Mutating a minibinder against a phytoene/squalene synthase family protein

The target was a phytoene/squalene synthase family protein from Fructilactobacillus sanfranciscensis.

Target sequence: MFQVFQIPEKLIDEMILGQEEDLKKVVIKTQSDLRNYCFRVAGTVGLMIIPILTEKKLTDYDKKQIVNVRIALQLTNIIRDVKEDYEHGYVYLPQLMLDEFEVSPTELGQSTVSPNLRHLIQSLSEEAFSLYYSKFKVLKLLEQRQAKIALRLAIDGYEAILKKIKHKNYDILQGRQITSNLVKSWLYFQIRLRYLW

Starting binder: MEEQIIELFDLLMRLYRLFEDQNVENIEEAKDQISDKIFELDVAFEENGAYDLEDKVEKGMLRSFDLIYPVIEATGVLKKYQEHINQ

Folding the sequences together gives this model.
């Protein structure tokens, strides 16, 4: 147990709400609803874990940066798993975005990505990339170099999935998106340059 | 794919020269160009099922890193680079 850390009751309540949304298969209507869902299932976890890894008192700005990174990770999962989620009865893409981009939900089970779906996925991906920039502020909260390296590897590994999706022109329905050893070796080299020695 | 592979190694050689010259101001841009090319190649290798070729390209890239590390050590540029990116 981390003796000086107390988890605010509000965070526990928000996390429970996120689990209830999954159990009930609640329809996500708007981009704001999607962001709130991502906060509940991922952002809350970040706000519970990062205080354990640092002795610094977290400001509201720091907490926002932590939440941004966790939401970016969750959006990456949602984008990566659209077809798999659909096959299990889950649609995390906001209903109003599906309507606005003229995407039928049944397209999510197809093998090819329509131009309309591509634009929708591109829009969500751009939001996720914007949120990933918060990683630099979060990494500054950690004082231990090994913790910085571990966190940076985890974040960059997820962001690399989204970068590959972008380079495939958002063609996400053909199979699970994974990165190659070529990409992983390049990531390790960059992280080594930044944090080692 | 052959042309893109050549371009990757040209970019890696440029990165080597930037470290050798201690030109830390341009290293992030060079890394961004390399990243772009690596993701393009990753997709192209997958689309063509060219995994043996991808392995060879990765090994060549690792050899490029083996050239870059001694230059960094000999010049001491790593600290200057790390300070630059932490501004």
């Amino acid at each position: 147990m981390f003796q000086v850390f107390q988890i605010p009751e509000k965070l526990i309540d928000e996390m429970i709400l996120g689990q209830e949304e999954d159990l009930k298969k609640v329809v996500i209507k708007t981009q704001s609803d999607l962001r709130n869902y991502c906060f509940r299932v991922a952002g809350t976890v970040g706000l519970m874990i990062i205080p354990i890894l640092t002795e610094k008192k977290l400001t509201d700005y720091d907490k926002k940066q932590i939440v941004n990174v966790r939401i970016a990770l969750q959006l990456t999962n949602i984008i990566r798993d659209v077809k798999e989620d659909y096959e299990h009865g889950y649609v995390y893409l906001p209903q109003l975005m599906l309507d606005e981009f003229e995407v039928s939900p049944t397209e999510l089970g197809q093998s090819t990505v329509s131009p309309n779906l591509r634009h929708l996925i591109q829009s969500l991906s751009e939001e996720a990339f914007s949120l990933y920039y918060s990683k630099f502020k979060v990494l500054k909260l950690l004082e231990q170099r090994q913790a910085k390296i571990a966190l940076r590897l985890a974040i960059d590994g997820y962001e690399a999935i989204l970068k590959k999706i972008k380079h495939k022109n958002y063609d996400i329905l053909q199979g699970r998106q994974i990165t190659s050893n070529l990409v992983k070796s390049w990531l390790y080299f960059q992280i080594r340059l930044r944090y080692l020695w | 794919m052959e042309e893109q592979i050549i371009e990757l190694f040209d970019l890696l050689m440029r990165l080597y020269r930037l470290f050798e010259d201690q030109n830390v101001e341009n290293i992030e841009e060079a890394k961004d160009q390399i990243s772009d090319k690596i993701f393009e190649l990753d997709v192209a290798f997958e689309e063509n099922g060219a995994y043996d070729l991808e392995d060879k390209v990765e090994k060549g890239m690792l050899r490029s890193f083996d050239l870059i590390y001694p230059v960094i050590e000999a010049t001491g540029v790593l600290k200057k680079y790390q300070e630059h990116i932490n501004q």

All structures and binding effects described here were computed, and confirming them would take experiments.

The first variant, D36E, was about as good a predicted binder as its parent, the starting design. In the binder's second helix, D36 only grazed target H167, whereas the longer glutamate hydrogen-bonded to it. Such a bond may gain little when it must compete with water. The mutation was not kept.

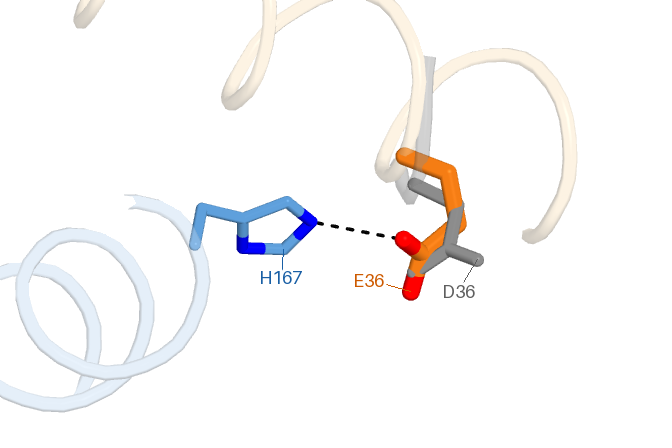
D36E beside target H167, with the old side chain in gray, the new one in orange and the target in blue. The close-ups each come from a single predicted structure, whose polar contacts are dashed; the discussion ignores those that don't recur across predictions.

L15T/E58V/F65M gave a far poorer predicted binder, with no reliable bound structure. In the parent, binder L15 and F65 rested against target W186 and F189, while E58 hydrogen-bonded to target S185. Threonine and methionine may have covered the aromatic rings less well, and a valine side chain cannot form that bond.

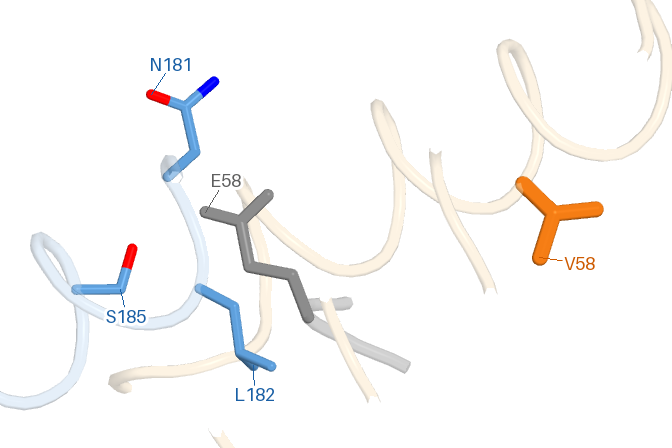
E58V overlaid on the parent's pose, with target N181, L182 and S185.

F19V/E54Y/I85W was also a much poorer predicted binder, and its placement was uncertain. Binder F19 and I85 had contacted target L193 and R194, respectively, and E54 had hydrogen-bonded to target S180. Shrinking F19 could have left a gap, while the new aromatic rings could have crowded their neighbors.

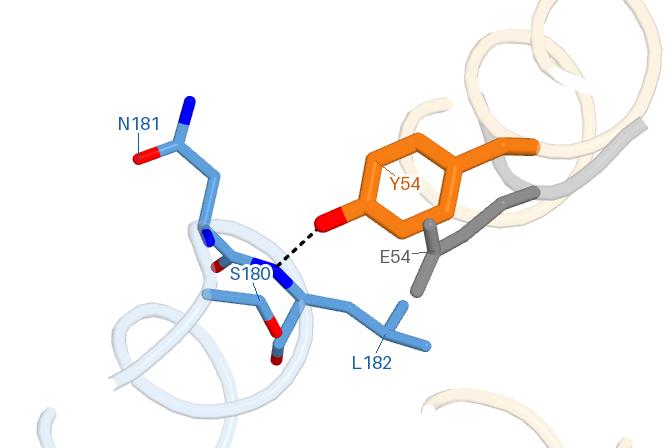
E54Y near target S180, N181 and L182.

With F39Y/L62I, predicted binding was essentially unchanged, and the parent stayed. Binder Y39 lay against target A160, K163, K164, H167 and V183, just as phenylalanine had, suggesting that the ring mattered more than the added hydroxyl. Either residue at binder position 62 merely brushed target S185.

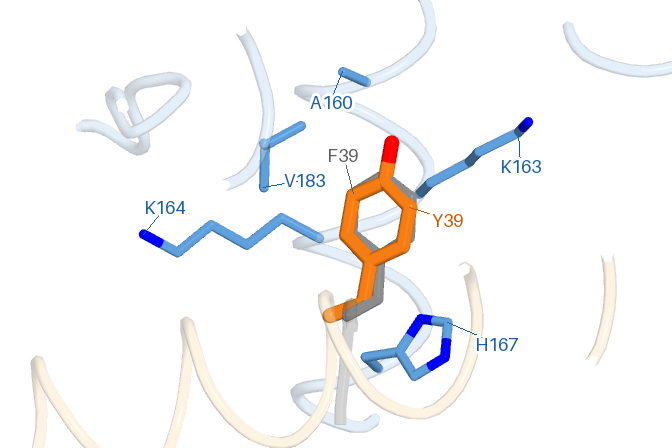
F39Y among target A160, K163, K164, H167 and V183.

The single mutation D42I produced a far poorer predicted binder. Binder D42 had formed a salt bridge with target K164 and a hydrogen bond with target S180. Isoleucine can supply neither, which probably explains why no convincing complex emerged. Even beside the target's nonpolar V183, a hydrophobic side chain was no substitute for the carboxylate.

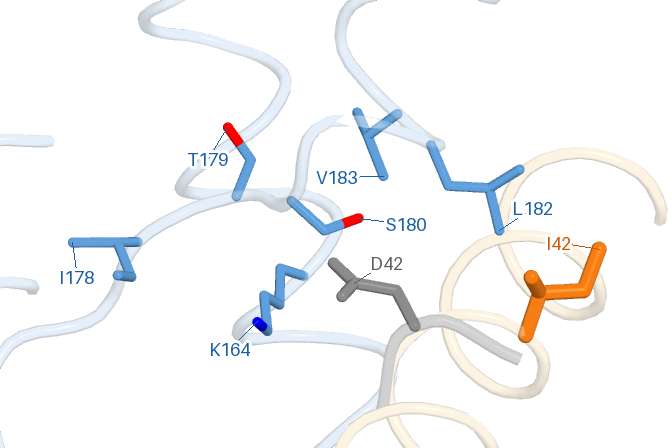
D42I overlaid on the parent's pose, with target residues including K164, S180 and V183.

F39E/V43L made a much poorer predicted binder, without a dependable pose. Glutamate removed the broad ring of binder F39, and the nearby target lysines K163 and K164 apparently did not make a negative charge a fair exchange. Leucine may also have fitted badly where binder V43 had met target K164, H167 and K168.

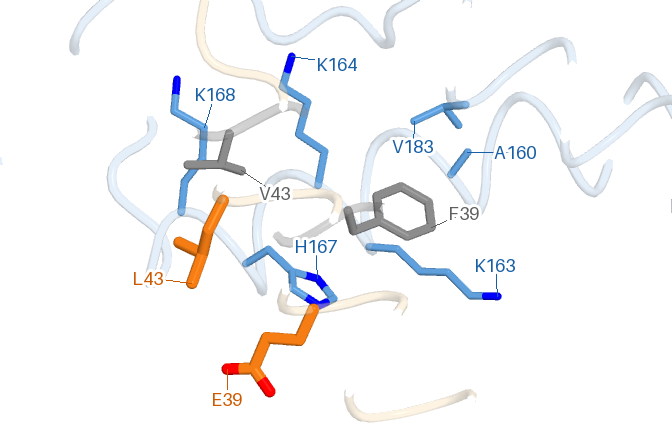
F39E/V43L overlaid on the parent's pose, with target A160, K163, K164, H167, K168 and V183.

Next came L12V/V43Q/E46Y, a far poorer predicted binder that could not be placed reliably. Tyrosine removed the charge that had paired binder E46 with target K164 and K168, and glutamine put a long polar group in place of the compact V43. Binder L12 had only skimmed target W186, though its share of the loss could not be separated out.

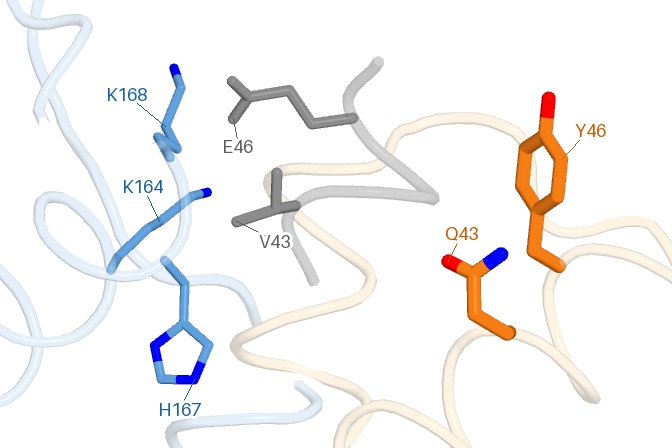
V43Q/E46Y overlaid on the parent's pose, with target K164, H167 and K168.

F65Q/Y69L/I85V likewise yielded a much poorer predicted binder with an uncertain pose. Binder F65 and Y69 had both leaned on target F189, with F65 also reaching target W186 and Y69 reaching target R192. Losing both rings probably left this surface poorly covered, and valine offered less bulk beside target R194.

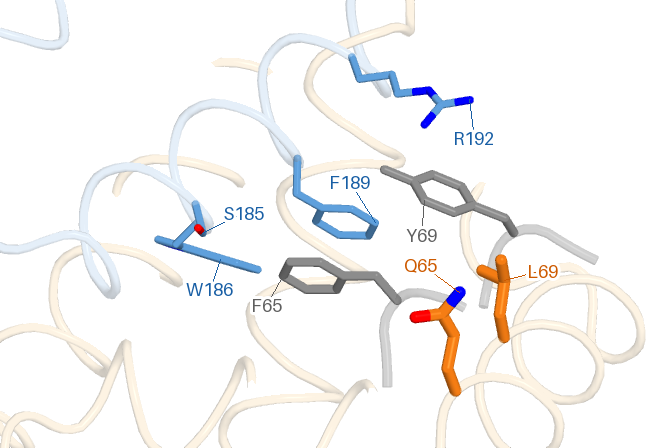
F65Q/Y69L overlaid on the parent's pose, with target S185, W186, F189 and R192.

The variant S35D/L41H/E58K was a far poorer predicted binder, again lacking a trustworthy structure. Binder S35 and E58 had hydrogen-bonded to target W186 and S185, respectively, while L41 had lightly touched target L182. Adding a charge beside the tryptophan or reversing one beside the serine could each have been disruptive.

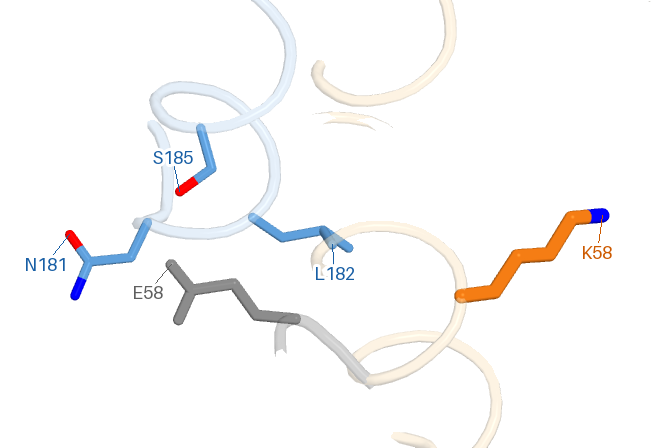
E58K overlaid on the parent's pose, with target N181, L182 and S185.

Q82H gave a better predicted binder and became the parent. In the binder's fourth helix, glutamine had hydrogen-bonded to the backbone of target L193, R194 and L196. Histidine kept the bonds to L193 and R194 and also settled against target W197. A ring that can both pack and hydrogen-bond seemingly outweighed the loss of the L196 bond and of binder L78's contact with target L193.

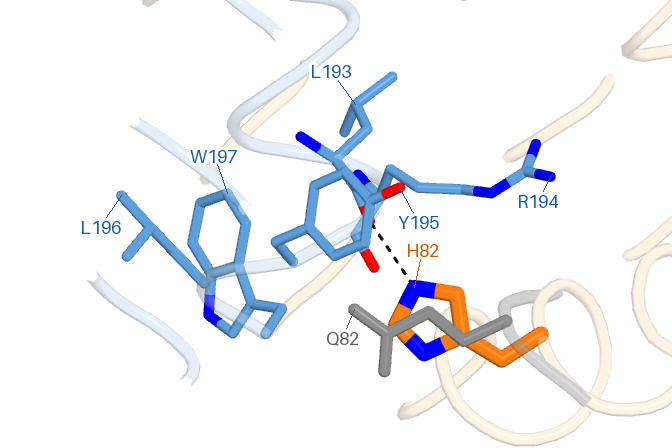
Q82H beside target L193, R194, Y195, L196 and W197.

On this parent, D36E/I38A/M61Q was a far poorer predicted binder, with no credible pose. Binder I38 and M61 had both pressed against target L182 and W186, so alanine probably opened a cavity and glutamine made the patch more polar. D36, which hydrogen-bonded to target H167 in this parent, had tolerated glutamate earlier and was a less likely cause.

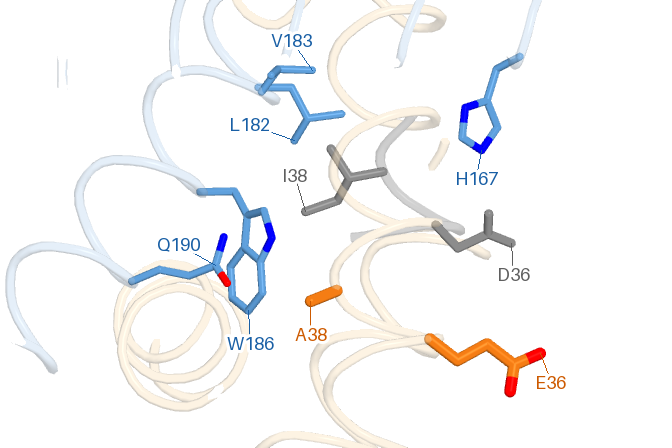
D36E/I38A overlaid on the parent's pose, with target H167, L182, V183, W186 and Q190.

F39Y/V43D/I68L resulted in a much poorer predicted binder. Of the ring's former target partners, binder Y39 retained only V183. D43 hardly reached target K164, H167 and K168, and binder D42 lost its packing against K164, while L68 still met target F189. Because F39Y had been tolerated before, V43D was the likeliest cause, suggesting that this position needed nonpolar packing despite the surrounding lysines.

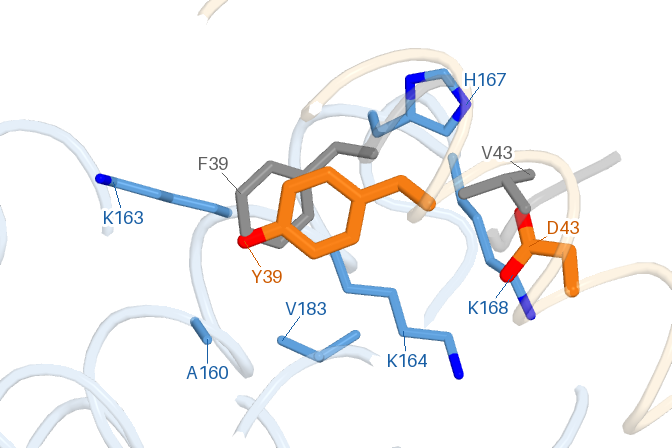
F39Y/V43D among target A160, K163, K164, H167, K168 and V183.

E58N alone made a poorer predicted binder. The shorter, neutral asparagine kept the hydrogen bond to target S185 and the contact with target L182, but no longer packed against N181 or S185. Binder H82 also lost its bond to the backbone of target R194. Either loss could have contributed.

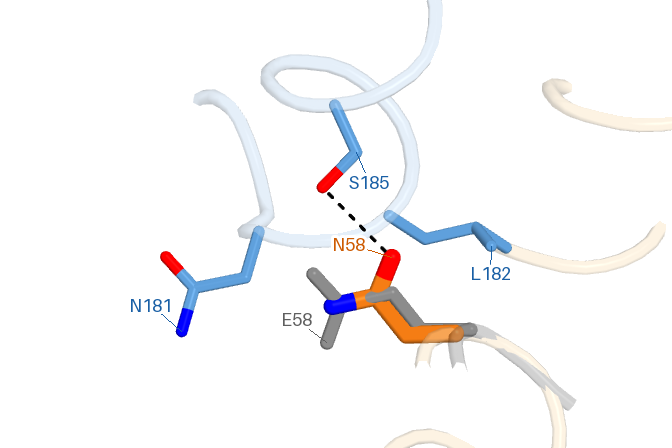
E58N beside target N181, L182 and S185.

H82G was a poorer predicted binder too. Glycine lost the bonds to the backbone of target L193 and R194 and scarcely reached target W197. Binder L78 regained its contact with L193, but that apparently could not replace the histidine side chain, so H82 stayed.

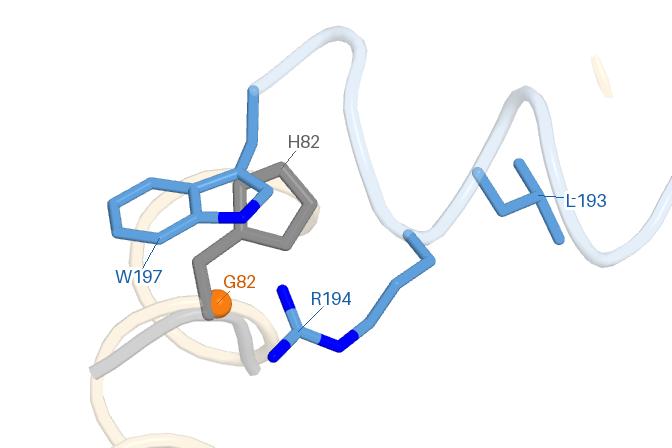
H82G near target L193, R194 and W197.

S35T/E58N/E83D proved a better predicted binder, and all three mutations were carried forward. Binder T35 preserved the hydrogen bond to target W186, N58 made the same contacts as when tried alone, and position 83 had no lasting target contact before or after. Binder E54 stopped packing against target L182. These contacts did not explain the gain. Since E58N alone had been unfavorable, the benefit presumably involved S35T, E83D or the combination.

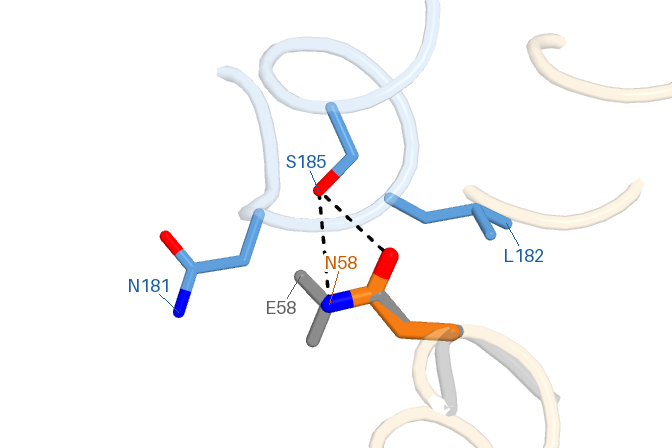
E58N with target N181, L182 and S185.

Adding D36E/L67R gave a better predicted binder, and both mutations were kept. Binder E36 again turned a glancing contact with target H167 into a hydrogen bond, while neither L67 nor R67 steadily touched the target. D36E had made no real difference in the starting design, so the gain may have depended on the changed background or on an indirect effect of the arginine.

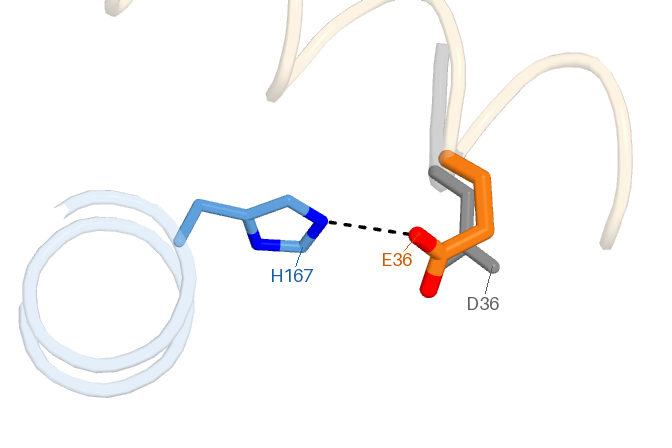
D36E beside target H167.

The best design carried S35T/D36E/E58N/L67R/Q82H/E83D. It was a far better predicted binder than the starting design, with a confidently modelled interface.

Final binder: MEEQIIELFDLLMRLYRLFEDQNVENIEEAKDQITEKIFELDVAFEENGAYDLEDKVNKGMLRSFDRIYPVIEATGVLKKYHDHINQ

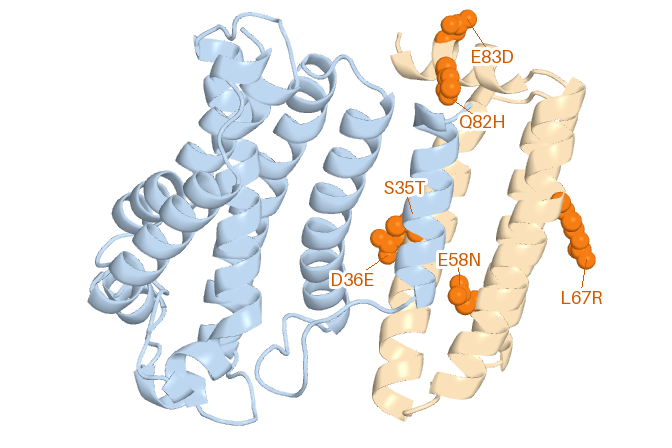
The final complex, with the target in pale blue, the binder in pale orange and the mutated side chains as orange spheres.

Overall, the predictions favored large hydrophobic side chains over target L182, W186 and F189, supplied by binder L15, I38, M61, F65 and Y69. Variants that made these smaller or more polar fared badly, although each carried several mutations. At the edge of this patch, serine or threonine at binder position 35 hydrogen-bonded to target W186, and glutamate or asparagine at 58 to target S185, with asparagine favored only in combination.

Around target K164, H167 and K168, the predictions favored an aromatic ring at binder position 39, a compact nonpolar residue at 43, and acids at 42 and 46, with the most direct evidence for D42. Near target L193, R194 and W197, they preferred histidine at binder position 82 to glutamine or glycine. The changes they discouraged were thinning the hydrophobic cover, removing the salt-bridging acids, and trading a packing residue for an acid merely because a target lysine lay nearby.